Redesigning a minibinder for a pyridoxamine 5'-phosphate oxidase family protein

The target is a pyridoxamine 5'-phosphate oxidase family protein from Thermoleophilia.

Target sequence: MSEEPKLPWEHVERRLRNSRSYWISTTRADGRPHAMPVWGVWRDGSLWFGTGQTSQKGRNLAAQPYVVAHLESADDVTILEGEVEIVRDPAVADPVLAAYAEKFSMDAREAGFDLASETGGALYRLTPMIVHAWLEGAFEQTQSRWEPPPR

Starting binder, the initial baseline: NKKKKYKKEYKQLMIELFNIMNFSDDLDEFYKKLRKVLKKAEKLLKKAEDEELRRKINEMIEFIRHMLASQ

The two are predicted to dock like this:
């Protein structure tokens, strides 16, 4: 019986850093799940992504900020459970937007971000509270859970 | 010149793709918009002569085709 995660945390962080797309599952007002992929950035122990505050994702997050996010692979699995918040402070947001711009070769303002807007594109931060990970081909040898994940 | 023009056109497609990935409300609109960007990217590939730019356009096309195959 293992009391420790069997995968090194660095494995999970590499996967998160190197992924472009992250699946975000949110909860609609009527309780039905909603899932969409987003382009995001893993940085400072958090998954950062932009979306519209009036989009389905944005409306769902405003009502229920706890979400599941995961990577595409069911073979090298990473699942994040955590809470999402909007980040409007330029001192926090600007370095993240710069990382976004570098990763996707685009200007954040051209992509529709407006930190001051209450209705436009906003920067969201998912702070993981629980992380699951495993390799499908070696489940028993790799099954891992962090609560909370390392910083 | 044409090289600068096509690089700008590619940048506009990347912005459009980013908006599709991050601002779409549902999967039907998501896939519809991806198909439109795919057509634009294929047209740009026919015009672009710069090898590095052509490689980037091909990467975009392959990404979009991958996403559409999940439909």
């Amino acid at each position: 019986m293992s009391e420790e995660p069997k995968l090194p945390w660095e494995h999970v962080e590499r996967r998160l850093r190197n992924s472009r797309s992250y699946w975000i599952s949110t909860t609609r007002a009527d309780g039905r799940p909603h899932a969409m992929p987003v382009w995001g950035v893993w940085r400072d122990g958090s998954l950062w992504f932009g979306t519209g505050q009036t989009s389905q994702k944005g409306r769902n997050l405003a009502a229920q900020p706890y979400v599941v996010a995961h990577l595409e692979s069911a073979d090298d699995v990473t699942i994040l459970e955590g809470e999402v918040e909007i980040v409007r402070d330029p001192a926090v947001a600007d370095p993240v937007l710069a990382a976004y711009a570098e990763k996707f070769s685009m200007d954040a303002r051209e992509a529709g971000f407006d930190l001051a807007s209450e209705t436009g594109g906003a920067l969201y931060r998912l702070t993981p509270m629980i992380v699951h990970a495993w390799l499908e081909g070696a489940f028993e040898q790799t099954q891992s859970r962090w609560e909370p994940p390392p910083r | 010149n044409k090289k600068k023009k096509y690089k700008k056109e590619y940048k506009q497609l990347m912005i459009e793709l980013f908006n599709i990935m991050n601002f779409s409300d549902d999967l039907d609109e998501f896939y519809k918009k991806l198909r439109k960007v795919l057509k634009k990217a294929e047209k740009l590939l026919k015009k672009a002569e710069d090898e590095e730019l052509r490689r980037k356009i091909n990467e975009m096309i392959e990404f979009i085709r991958h996403m559409l195959a999940s439909q």

Nothing here was measured in a lab: the structures are computed, and every effect is a prediction.

The L17Q/N22R/L27G/F30W variant looks, in prediction, like a large step backward. In binder helix 1, L17 lies against target W39, and N22 hydrogen bonds to target W39, G50, T51, K57 and Y100. In helix 2, L27 and F30 cover target M36. The variant cannot be placed reliably on the target, so the cause is unresolved.

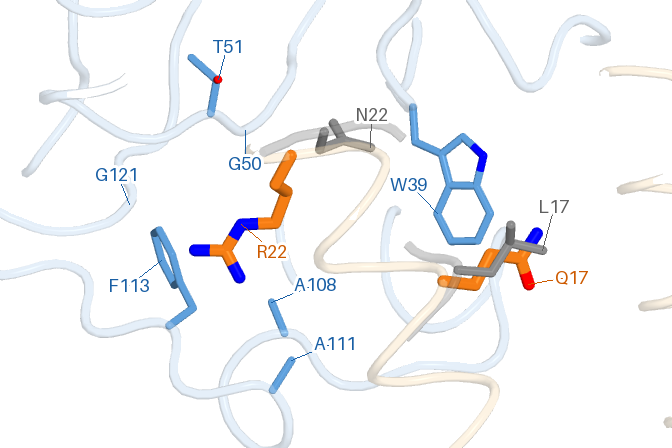
N22R and L17Q near target W39, G50 and T51, with old side chains gray, new ones orange and target residues blue. The close-ups each come from a single predicted structure, whose polar contacts are dashed; the description keeps to bonds found in a majority of the models.

The S70L change seems to do nothing for predicted binding. In helix 3, serine has no lasting contact, whereas leucine reaches target E72. Touching a charged residue may offer a hydrocarbon little reward. The baseline stays.

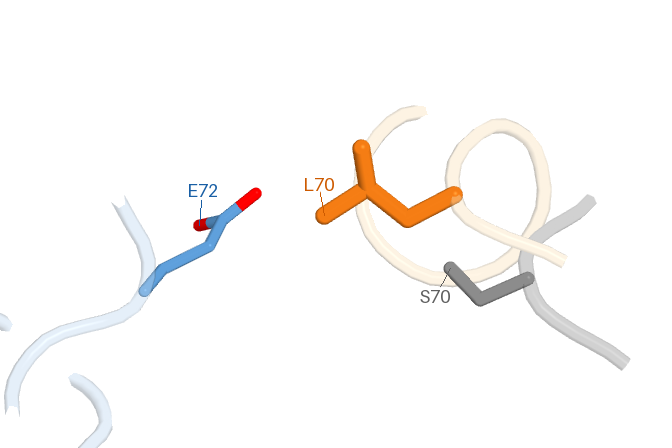
S70L beside target E72.

Applied to this binder, F30M is predicted to be beneficial. Methionine keeps the contacts from helix 2 to target M36 and P37, and binder M14 gains one with target F104. A flexible chain may settle more easily on this nonpolar patch, though the contacts do not establish that. F30M enters the baseline.

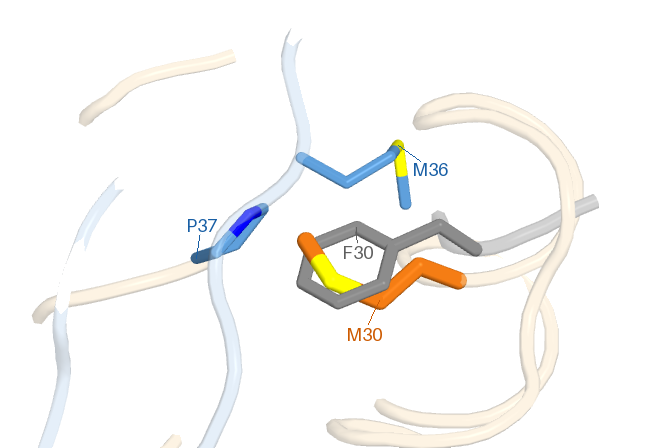
F30M with target M36 and P37.

M14L/F63N/S70L looks like a step backward for modelled binding and is dropped. Position 14, in helix 1, trades target W39 and F104 for S105. Position 63, in helix 3, leaves W39 and only grazes target R20, while L70 again meets target E72. Uncovering the tryptophan from two sides is a plausible cost.

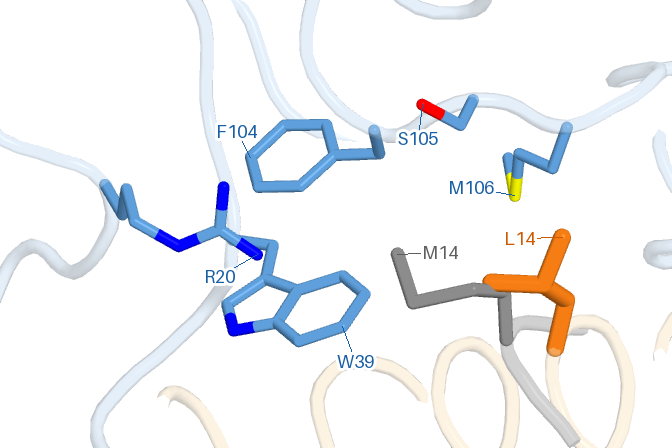
M14L near target W39, F104 and S105.

The N22F/F23N/F63N/M67I change seems to help predicted binding and becomes the baseline. F22 gives up asparagine's side-chain hydrogen bonds but spreads across target G50, T51, A111, G112, F113 and G121, with its backbone bonded to T51 and G52. Glycines leave room for a ring to lie close, which may explain the fit. Its neighbor at 23 largely withdraws from the target. In helix 3, N63 now hydrogen bonds to target R20, and both N63 and I67 contact target W39. No mutation can take sole credit.

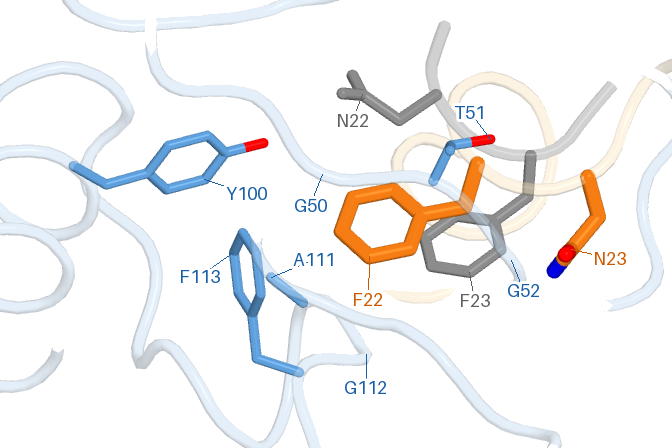
N22F and F23N with target G50, T51, G52 and F113.

M14L/I15K/L17A/Q71E is predicted to be neutral and is not kept. In helix 1, positions 14 and 15 still touch target M106, and even alanine at 17 reaches target W39. The terminal residue 71 stays unengaged. Binder K11 loses its salt bridge to target E110 while binder E59 gains one to target R20, possibly an even trade.

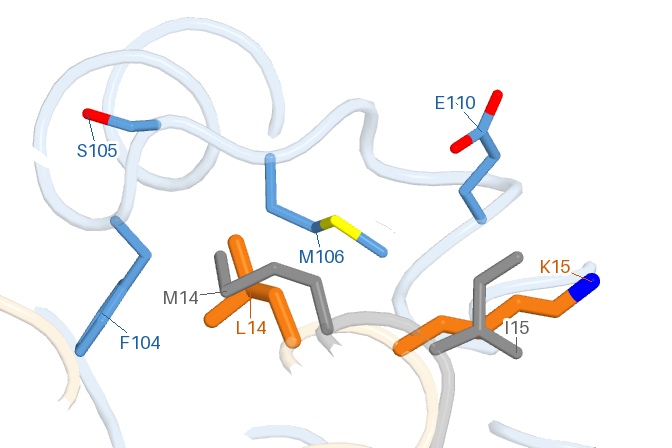
M14L and I15K near target M106 and E110.

In prediction, Y10R/F22I/I67V looks like a setback. Position 10, in helix 1, only brushes target S105 either way. I22 keeps the backbone bonds but no longer reaches target A111, G112, F113 or G121, and V67 loosens against target W39. The smaller side chains probably leave nonpolar surface uncovered, and the baseline stands.

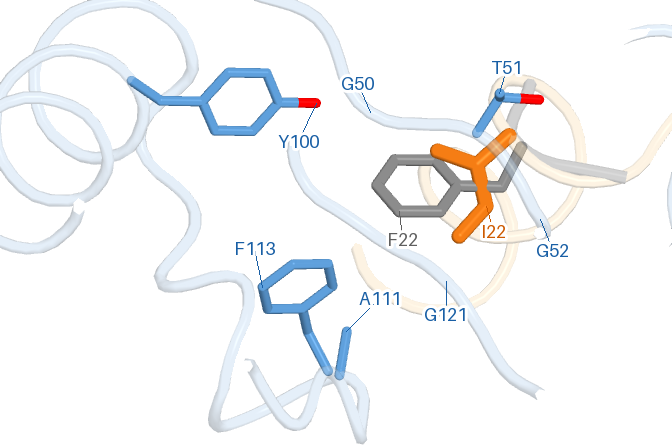
F22I among target G50, T51, F113 and G121.

The L27Y change seems to hurt computed binding and is discarded. Tyrosine retains leucine's contacts from helix 2 to target W23 and M36, adding packing and a backbone hydrogen bond at target A35. The contacts do not explain the loss, and show that an extra bond need not be a gain.

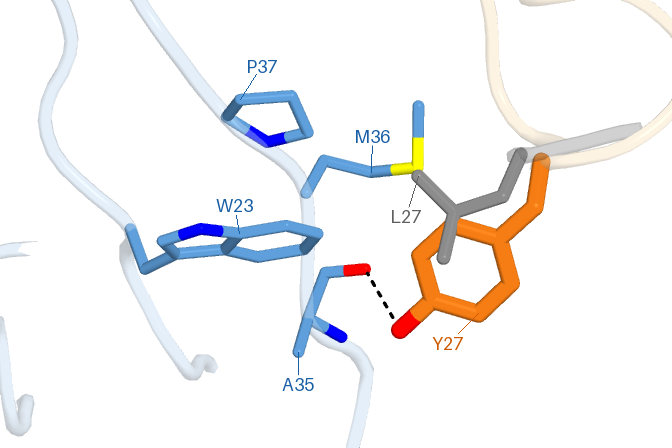
L27Y with target W23, A35 and M36.

D26Q is predicted to be neutral for binding, leaving the baseline unchanged. This residue, in the loop after helix 1, skims target M36 before and after, and glutamine also skims target R28. So peripheral a position probably contributes little, charged or not.

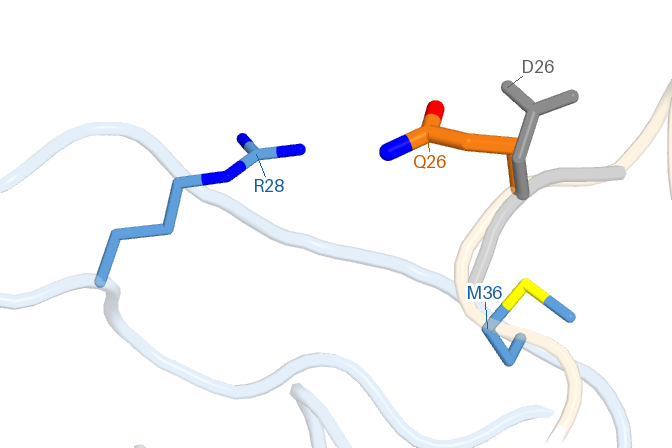
D26Q near target R28 and M36.

F22N/N63F/I67M looks like a step backward in the model and is not adopted. N22 regains hydrogen bonds to the target backbone at W39 and G50 but loses the ring's broad coverage. F63 cannot hydrogen bond to target R20, and M67 slips off target W39. Because these reversions leave F23N in place, that mutation alone seems not to explain the earlier gain.

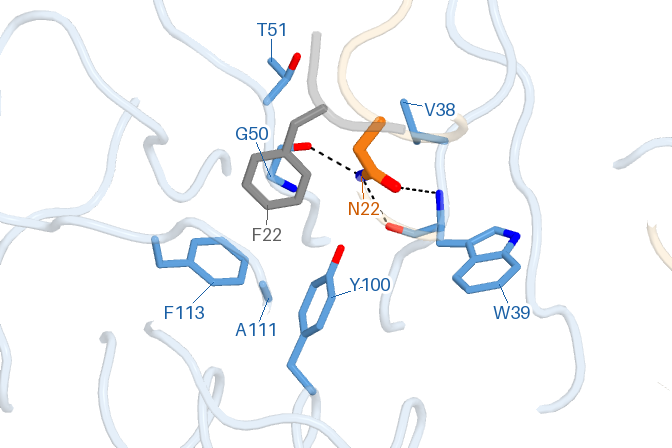
F22N with target V38, W39, G50 and T51.

The K11L/F18H/F22V/I67M change seems to hurt predicted binding badly. In helix 1, L11 cannot form lysine's salt bridge to target E110, and H18 shifts away from target W39, Y100 and F104. V22 packs only against target T51, although M67 touches target P37 and W39. Losing both phenylalanines probably weakens the hydrophobic center, and the variant is dropped.

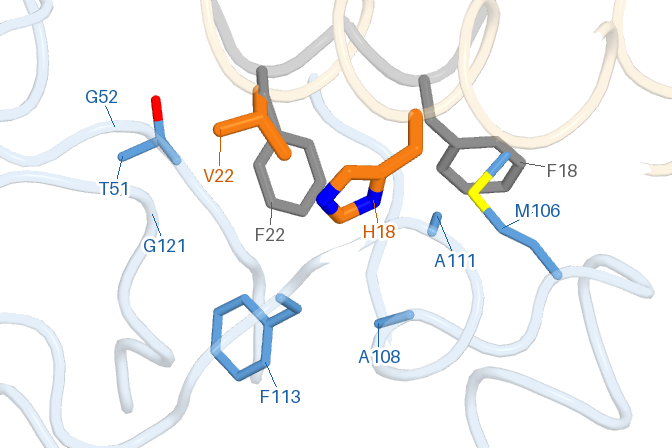
F22V and F18H near target T51, M106, A111 and F113.

F18Y/D25E/D26Y/E59I is predicted to be strongly detrimental and is set aside. Like histidine, Y18 leaves target W39, Y100 and F104, perhaps because its hydroxyl is awkward to bury. In the loop, E25 exchanges a hydrogen bond to the target Q56 backbone for a salt bridge to target R59, while Y26 stays peripheral. In helix 3, I59 loses glutamate's hydrogen bond to target S105.

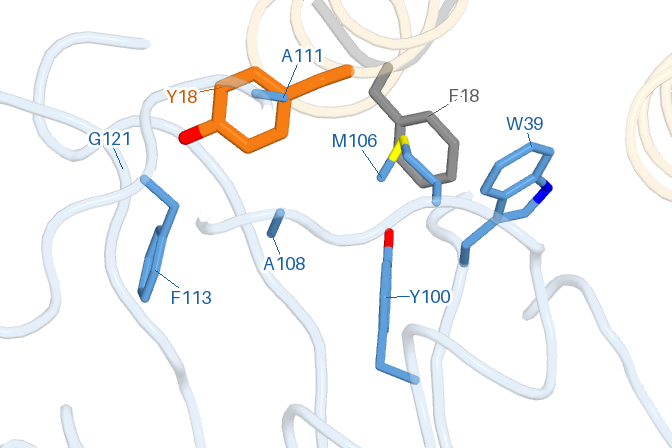
F18Y among target W39, Y100, M106 and F113.

M14L/M30F/S70L looks like an improvement in predicted binding and becomes the baseline. L14 extends from target M106 to E110 and A111, the restored F30 keeps target M36 and P37, and L70 now packs against target W23, P37 and E72. The added nonpolar contact may be responsible. Both leucines appeared earlier without benefit, so their value seems to depend on the surrounding residues.

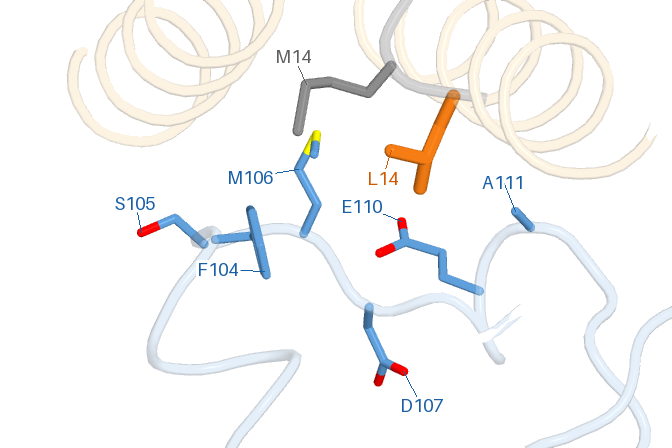
M14L with target M106, E110 and A111.

The N63I change seems to hurt modelled binding severely and is rejected. In this baseline, asparagine hydrogen bonds to target R20 and the backbone of target F104 while lying against W39 and M106. Isoleucine keeps the packing but can make neither bond. This single mutation suggests that polar partners here need satisfying despite their nonpolar surroundings.

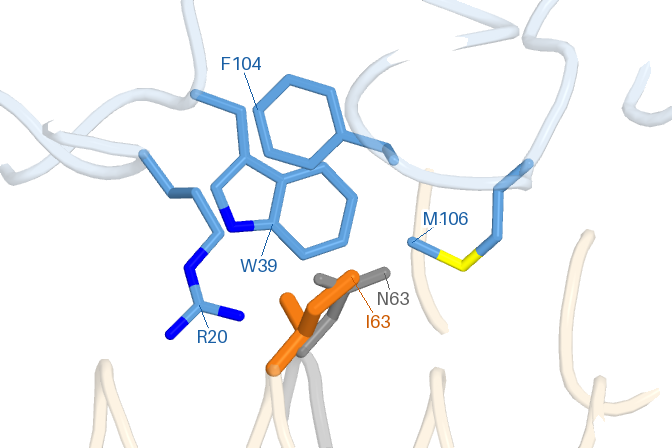
N63I among target R20, W39, F104 and M106.

I15H/F22K/N23Y/I67M is predicted to be neutral, so the baseline holds. K22 loses target G50, F113 and G121 but keeps its backbone bonds and lies along T51 and G52. Meanwhile H15 bonds to the target E110 backbone, Y23 contacts target G52, and M67 spreads over target S21, P37, V38 and W39. These gains may offset the missing ring.

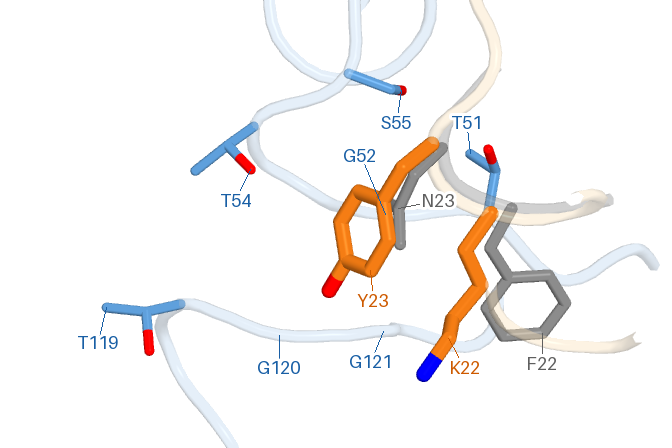
F22K and N23Y near target T51, G52 and G121.

In prediction, M21F looks like a large step backward and is discarded. This helix 1 residue keeps target V38 and W39 and adds P37 and a backbone bond to K57. However, binder L14 and I15 both lose target A111, suggesting that the rigid ring displaces the helix.

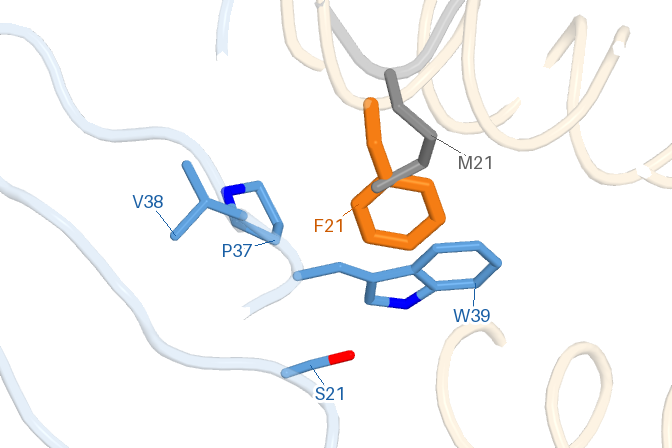
M21F against target P37, V38 and W39.

The Y10S/F18L/S24D/I67F change seems to hurt predicted binding sharply and is not kept. L18 loses target Y100 and M106 and scarcely reaches A108 and A111. S10 and the loop residue D24 give up only glancing contacts, while F67 adds target V38 and W39. An underfilled site at position 18 is a likely contributor.

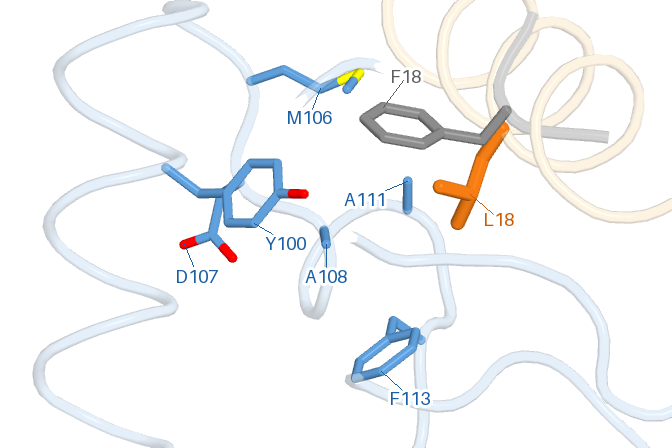
F18L near target Y100, M106, A108 and A111.

F18L/N63E/H66Q is predicted to be strongly detrimental, and the baseline remains. L18 touches target W39, M106 and A111 but again misses Y100. E63 forms a salt bridge to target R20 and a hydrogen bond to W39, yet loses the bond to the F104 backbone. Nearby in helix 3, Q66 loosens against R20. The new charge pair evidently does not make up for the combined changes.

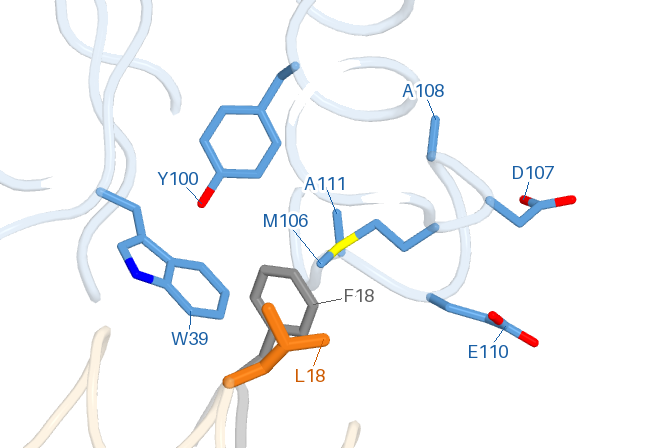
F18L with target W39, Y100, M106 and A111.

F22Y/D26S/E59R/L70F looks like a wash in the model and is not carried forward. Y22 reproduces phenylalanine's contacts, suggesting room for a hydroxyl, and S26 remains peripheral. R59 hydrogen bonds to target S105 and the K103 backbone, while F70 adds target S21 and Y22. The extra contacts bring no clear computed gain.

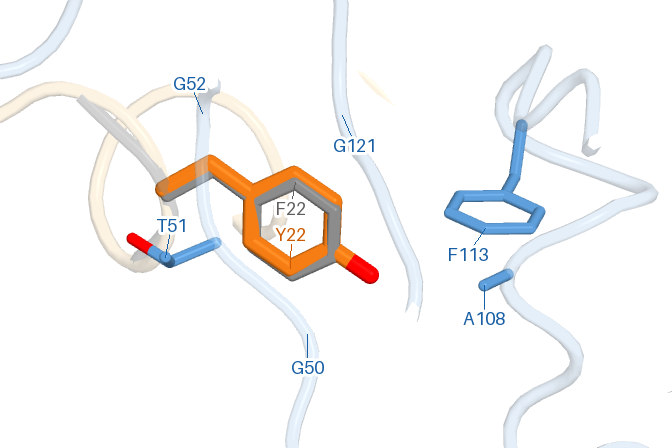
F22Y with target G50, T51, F113 and G121.

The best design overall carries M14L/N22F/F23N/F63N/M67I/S70L. It has a confidently modelled interface and is predicted to bind far better than the start.

Final sequence: NKKKKYKKEYKQLLIELFNIMFNSDDLDEFYKKLRKVLKKAEKLLKKAEDEELRRKINEMIENIRHILALQ

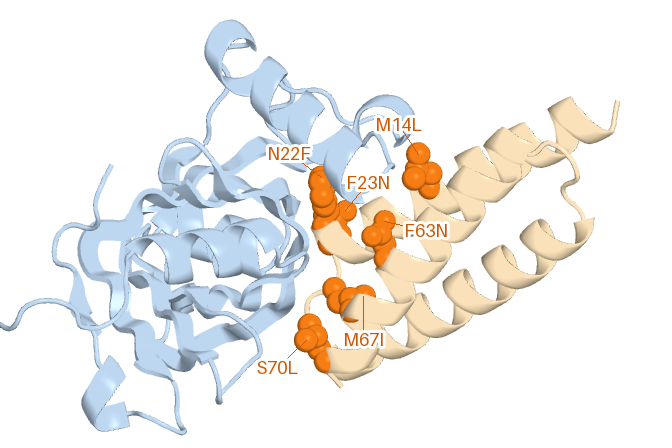
The final complex, with the target pale blue, the binder pale orange and side chains that differ from the start as orange spheres.

The predictions favor a binder that covers this target's nonpolar surface with side chains of the right size. In helix 1, they favor phenylalanine at 18, against target Y100, M106, A108 and A111. Every variant replacing it fares far worse, although each carries other mutations. Flexible methionine suits position 21, over target V38 and W39, with L14 and L17 covering target M106. At 22, phenylalanine or tyrosine fits the surface around target G50, T51, F113 and G121, though lysine is tolerated in one combination.

In helix 2, the predictions favor leucine at 27 and phenylalanine or methionine at 30, both over target M36. In helix 3, nonpolar residues at 67 and 70 cover target P37, and asparagine at 63 bonds to target R20 and the F104 backbone. The loop residue D25 holds on to target H34 and Q56, while its neighbor at 26 tolerates change.

The clearest changes to avoid are phenylalanine at 21, tyrosine at 27 and isoleucine at 63. Each touches the target as much as the residue it replaces, yet each is predicted to weaken binding.